A nanobody against an antirestriction protein

An aspartate, set on a strand between a glutamine and a tryptophan, marks the site on the antirestriction protein that this nanobody faces. All structures and binding effects described here are predicted by computation, and none is measured.

Target: MERYDLSEARIYVGTYAKYNEGSLRGKWIDLSECYDQDEFMEVCHELHQDEEEPELMFQDWENIPEELIDEGHLDSNFFELRDELENLDGMNVSAFWIWVENTGKDLTESVYYLMRQFNSAFVGRYVNKEEFAREIVSMEHELSEFAERYFDYDKYADELFDEGYWFESGYVFRDE

Starting nanobody: EVQLVESGGGLVQAGGSLRLSCVASGITISGRIMAWYRQPPGNERDWVATITSRREFYADSVKGRFTVSRDNAKNTLYLQMNSLEPEDTATYYCWDEEEDIWGQGTLVTVSS

A model of the two together, with the target as the first chain:
């Protein structure tokens, strides 16, 4: 399970011309200091301003999902995703990555739809399945004091997670 | 204090092999961008090879003959030089990109 801190993302940016001439003169660029892909490209071109039309070569990188980057291209979804994850109010970025990994989501698709799907699926964080079941009962069912005393929360949790929900590392999600 | 110390240079006949070592102190070399350069007698310093966290890069003049690697447990960068030619005669330097520091160098002499 890979965890990415997109706020720590950086790329070591060189050029093919310098590589072909036997010089790996590049620099680490911290993506947190770039507002969007246009600004990132401006920083890269300023770094290699000794070339009239630099052809950028990304020679190393950190904290970027592998499907969003290769030697010659950074997907602009990186910046949108970074911004959305920074805006997760009360939500856990770890839950997002667990959801992506377990459902096989393609990060090159629309970030808007990815976040809608995630927000629709993510329920919350719970110590265990029984705690979730207790909350469902308290919110959706009105048990008398007598009925609650004898209610089998473990069995109800099993039924919830057999159909409708899944649980991973303390996080509960709805089946899509 | 960050320090790089090269060793393993010496006299070797053409066609021979040597392995250079660069022991680092004050930094942990794992995942860092590091390189080997060389300075032939009376000439400018030339790039030889670079290692990053993802791959190795080589100058055209040494491709297929030289291999850069590192041993993280020993905090040591290596340059394996095979099929040496007289043109490989130079002082070889280890370089760390982040600190922008160089070692003192180790002399390699390749006789014909």

Numbering runs sequentially along each chain, without an antibody scheme. The aspartate is target D60, met by T52, S53 and R54 of the binder's CDR2 loop. The site also offers aromatic rings (Y12, Y19, W28, W61), other nonpolar side chains (L24, M57) and further acids (E66, E71). Each mutant changes the binder and is compared with the reference, the best design so far.

1. Q: How does the I33L mutant, in CDR1, bind compared with the reference? A: It is predicted to bind more weakly. Binder I33 rests against target Y12 and W28, and with leucine the nanobody has no reliable placement. The side chains are equal in size, so shape probably matters here.

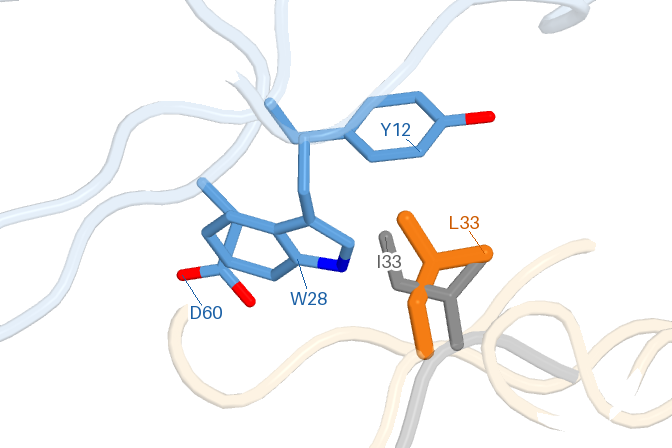
I33L beside target Y12, W28 and D60, with the old side chain gray, the new one orange and target residues blue. Dashes in these pictures mark polar contacts in a single prediction; only those that persist from model to model count as bonds in the text.

2. Q: Does F57K, in CDR2, send binding up, down or leave it flat? A: Down, by prediction. Binder F57 lies against target Y19, M57 and Q59, whereas lysine yields no convincing complex. A flexible, charged chain probably replaces a ring poorly on this largely nonpolar patch.

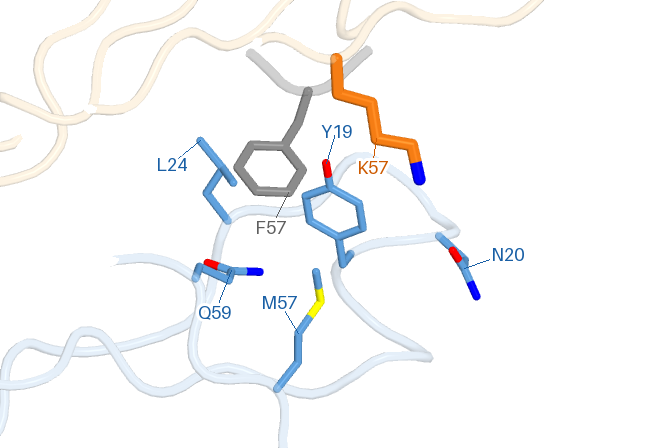
F57K with target Y19, N20, L24, M57 and Q59.

3. Q: Does R55Y, in CDR2, improve binding? A: Yes, predicted binding improves. The binder trades a salt bridge to target E71 for tyrosine packing against target Q59 and W61. Covering that surface may be worth more than a charge pair that competes with water. R55Y joins the reference.

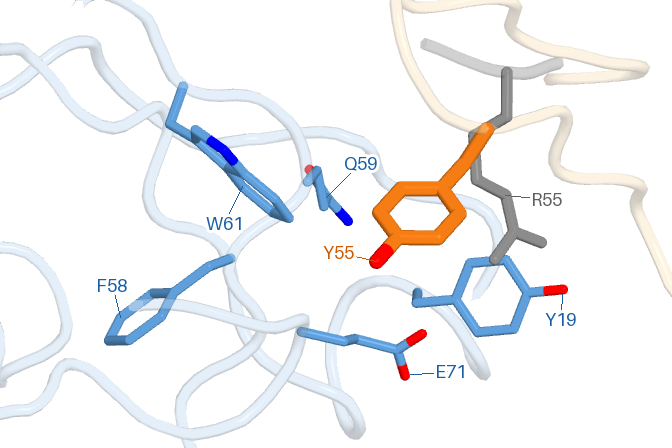
R55Y with target Y19, F58, Q59, W61 and E71.

4. Q: Would Y58F, in CDR2, make the binder better? A: Probably not; modelled binding looks about the same. Binder Y58 only grazes target Y19, while phenylalanine hydrogen-bonds to it through the binder's backbone. The hydroxyl seems to matter little, and the reference keeps Y58.

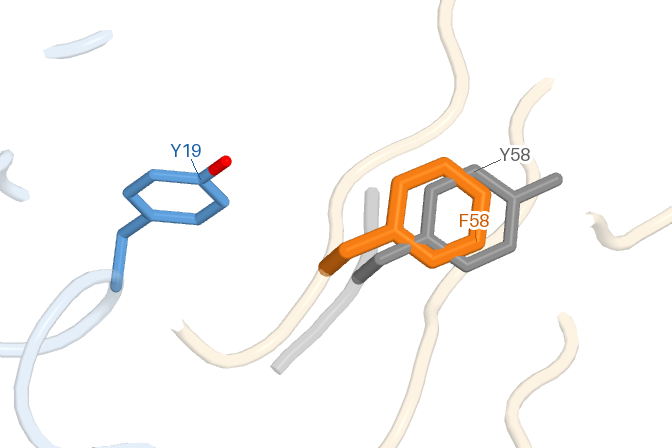
Y58F beside target Y19.

5. Q: How does the R54Q mutant, in CDR2, compare with the reference? A: It is predicted to bind far more tightly. Glutamine still lies against target D60 and W61, but gives up arginine's salt bridges to D60 and E66 and its hydrogen bond to the W61 backbone. Meanwhile binder I33 reaches target D60, and binder Y55 meets target E71 and hydrogen-bonds to its backbone. The shorter, neutral side chain may let the loops settle closer. R54Q is carried forward.

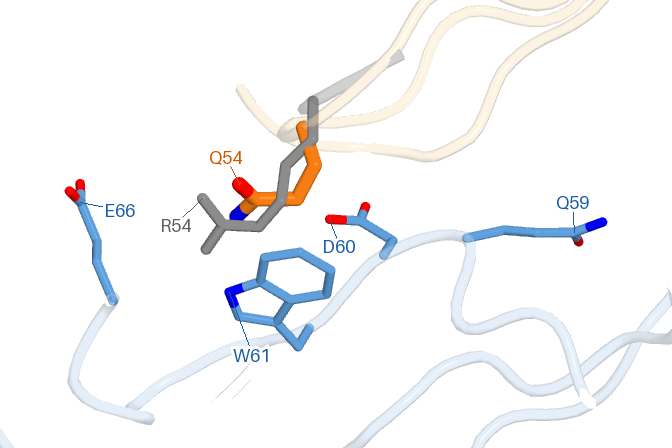
R54Q with target Q59, D60, W61 and E66.

6. Q: Up, down or flat for I33S in CDR1 together with S53P in CDR2? A: Far down, as computed. Binder I33 contacts target Y12, W28 and D60, and binder S53 hydrogen-bonds to D60 through both backbone and side chain. The mutant cannot be placed with confidence. Serine removes nonpolar bulk, and proline lacks both backbone NH and hydroxyl, so either change could be responsible.

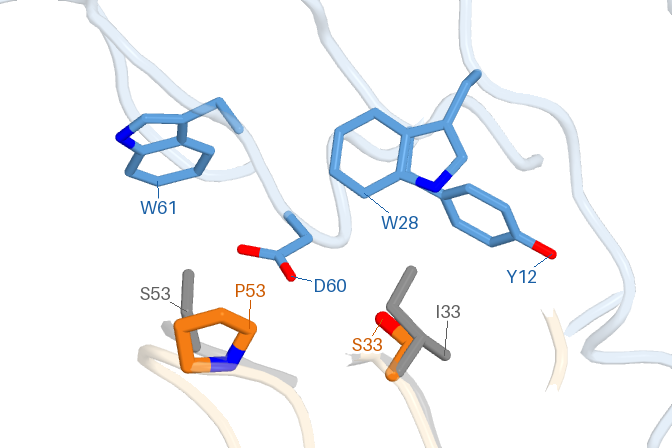
I33S and S53P, laid onto the reference pose, with target Y12, W28, D60 and W61.

7. Q: Does S53G improve binding? A: No, it makes predicted binding much worse. Glycine keeps the backbone hydrogen bond to target D60 but loses the side-chain one. Binder Q54 gains a bond to the target W61 backbone, yet binder W47, W95 and E97 lose interactions with target L24, R25 and W28, respectively. Serine may steady the wider interface.

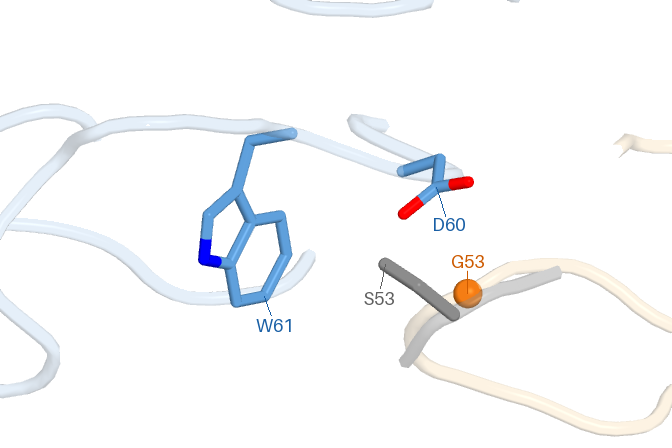
S53G with target D60 and W61.

8. Q: Would I33V make the binder better? A: Probably not; the prediction is far worse. Valine is just one carbon smaller than the isoleucine touching target Y12, W28 and D60, yet no dependable binding mode emerges. Together with I33L, this suggests that both reach and branching matter.

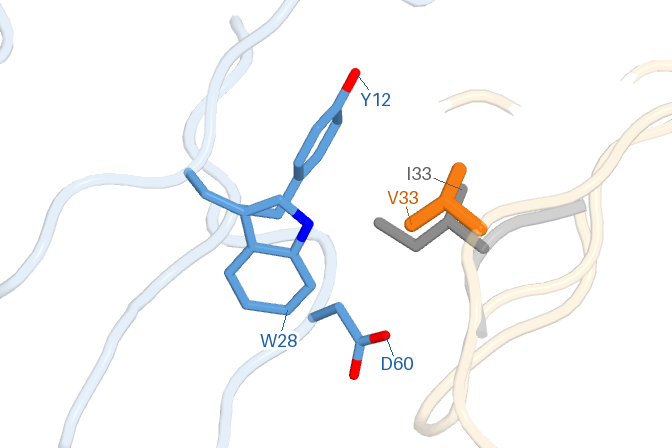
I33V with target Y12, W28 and D60.

9. Q: How does the T52G mutant, in CDR2, bind relative to the reference? A: Much more weakly, by prediction. Binder T52 sits against target Q59 and D60 and hydrogen-bonds to the Q59 backbone. With glycine the placement is uncertain, plausibly because that grip is gone and the loop is looser.

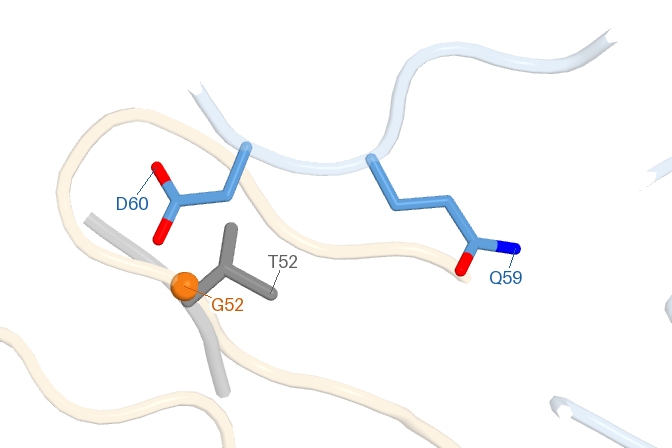
T52G with target Q59 and D60.

10. Q: Is binding up, down or flat with S53Y? A: Sharply down in the prediction. Serine's hydrogen bonds to target D60 give way to a complex that cannot be modelled reliably. Tyrosine has a hydroxyl too, but probably holds it too far out, on too bulky a ring.

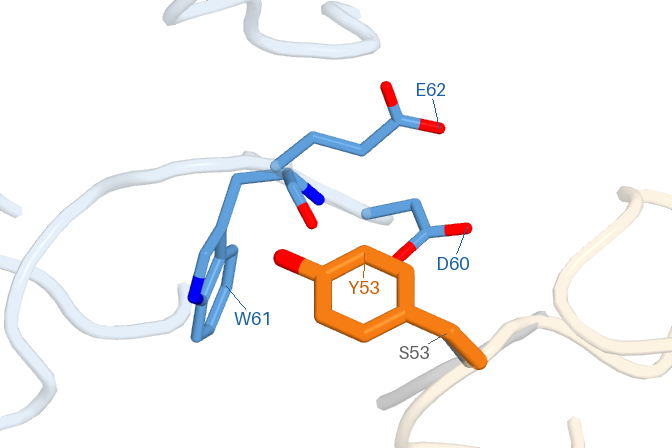
S53Y, laid onto the reference pose, with target D60, W61 and E62.

11. Q: Does pairing G31P in CDR1 with E97D in CDR3 improve binding? A: No, computed binding is much worse. Binder position 31 only brushes target D60 either way. Binder E97 leans on target Y12 and hydrogen-bonds to W28, whereas aspartate scarcely reaches them. Binder W47 also loses its packing with target Y19. The shorter acid is a plausible cause, but an effect of proline cannot be excluded.

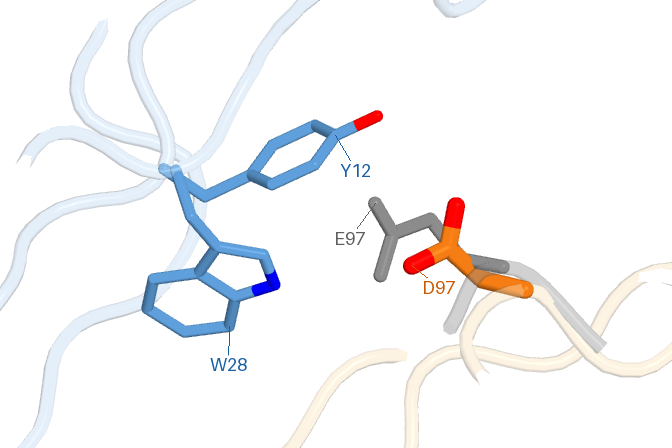
E97D with target Y12 and W28.

12. Q: Would Y55R make the binder better, now that Q54 is present? A: Probably not; expected binding is far weaker. Arginine restores the salt bridge to target E71, but forfeits tyrosine's packing with target Q59, W61 and E71 and its bond to the E71 backbone. The ring again appears more useful than the charge.

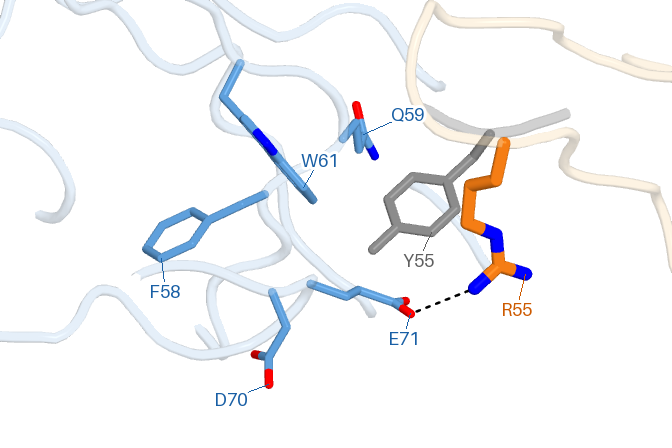
Y55R with target F58, Q59, W61, D70 and E71.

13. Q: How does a mutant with F57Y in CDR2 and E98P in CDR3 compare with the reference? A: It is predicted to bind far more weakly. Binder F57 nestles among target Y19, L24, M57 and Q59, while binder E98 only skims target R10. The mutant has no trustworthy pose. Proline might distort CDR3, but this result cannot separate the changes.

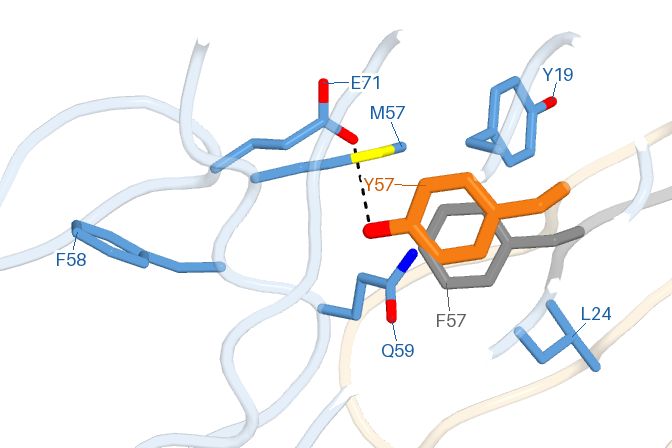
F57Y with target Y19, L24, M57, F58, Q59 and E71.

14. Q: Up, down or flat for F57E? A: Steeply down, as modelled. Without the ring against target Y19, L24, M57 and Q59, no credible complex forms. As with lysine, charge seems unsuited to this patch, and target E71 may also repel glutamate.

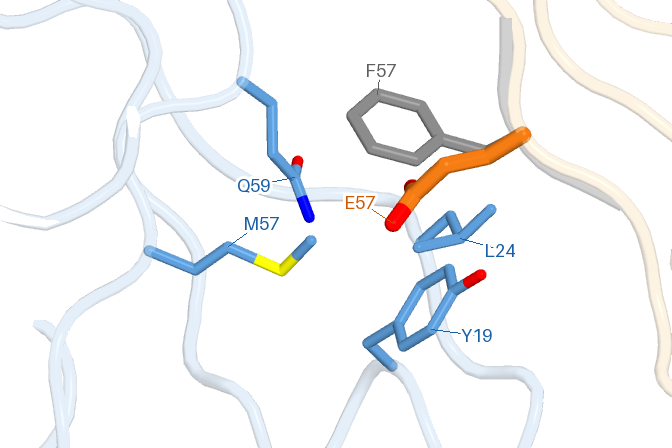
F57E, laid onto the reference pose, with target Y19, L24, M57 and Q59.

15. Q: Does F57Y with Y58S improve binding? A: Yes, predicted binding is better, and both changes are kept. Binder Y57 stays against target Y19, M57 and Q59, leaves L24 and adds a hydrogen bond to E71. Binder S58, like Y58, hardly meets target Y19. Binder W95 loses its packing, and D100 its salt bridge, with target R25. The new hydrogen bond may help, though neither change is tested alone. Since Y57 can be accommodated, E98P becomes the likelier cause of the loss in mutant 13.

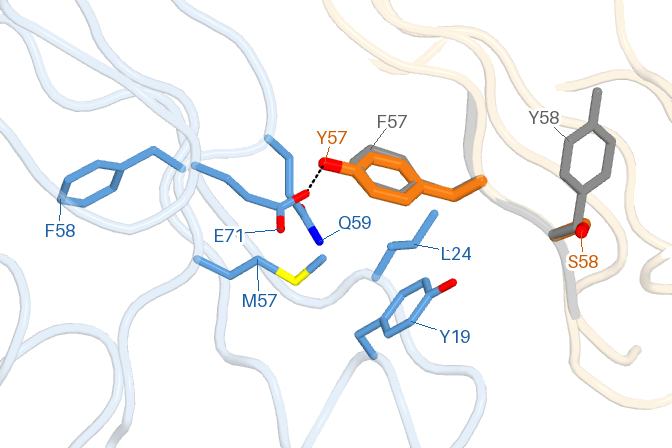
F57Y and Y58S with target Y19, L24, M57, F58, Q59 and E71.

The best design carries R54Q, R55Y, F57Y and Y58S. It is predicted to bind far better than the start, with moderate confidence in its modelled interface.

Final nanobody: EVQLVESGGGLVQAGGSLRLSCVASGITISGRIMAWYRQPPGNERDWVATITSQYEYSADSVKGRFTVSRDNAKNTLYLQMNSLEPEDTATYYCWDEEEDIWGQGTLVTVSS

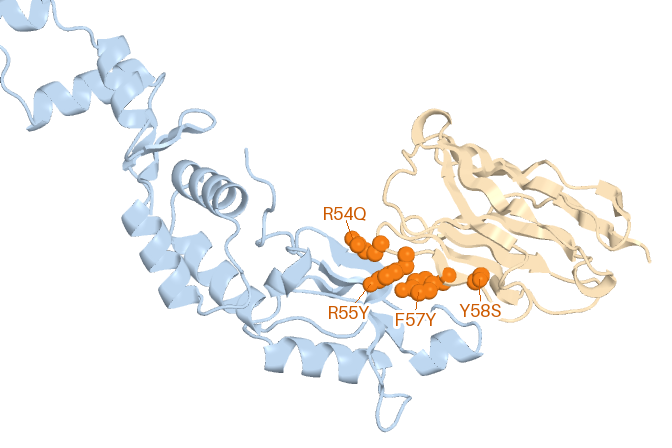
The whole final complex, with the target pale blue, the binder pale orange and side chains that differ from the start as orange spheres.

For this target, the predictions favor an interface carried by CDR2. Small hydroxyl-bearing residues, binder T52 and S53, hold target Q59 and D60. Neutral Q54 and aromatic Y55 are preferred to arginine beside target W61. Binder position 57 wants an aromatic ring, with tyrosine favored when accompanied by S58. Outside CDR2, isoleucine at binder position 33 fits target Y12 and W28, the long acid E97 appears to support it, and framework W47 covers target Y19, G22 and L24.

The predictions argue against reshaping binder I33, putting glycine at 52 or 53, adding bulk at 53, or placing charge at 57. Prolines deserve caution, although each is tested only alongside another change. Despite the site's acids, close packing and well-placed hydrogen bonds are favored over salt bridges from binder positions 54 and 55.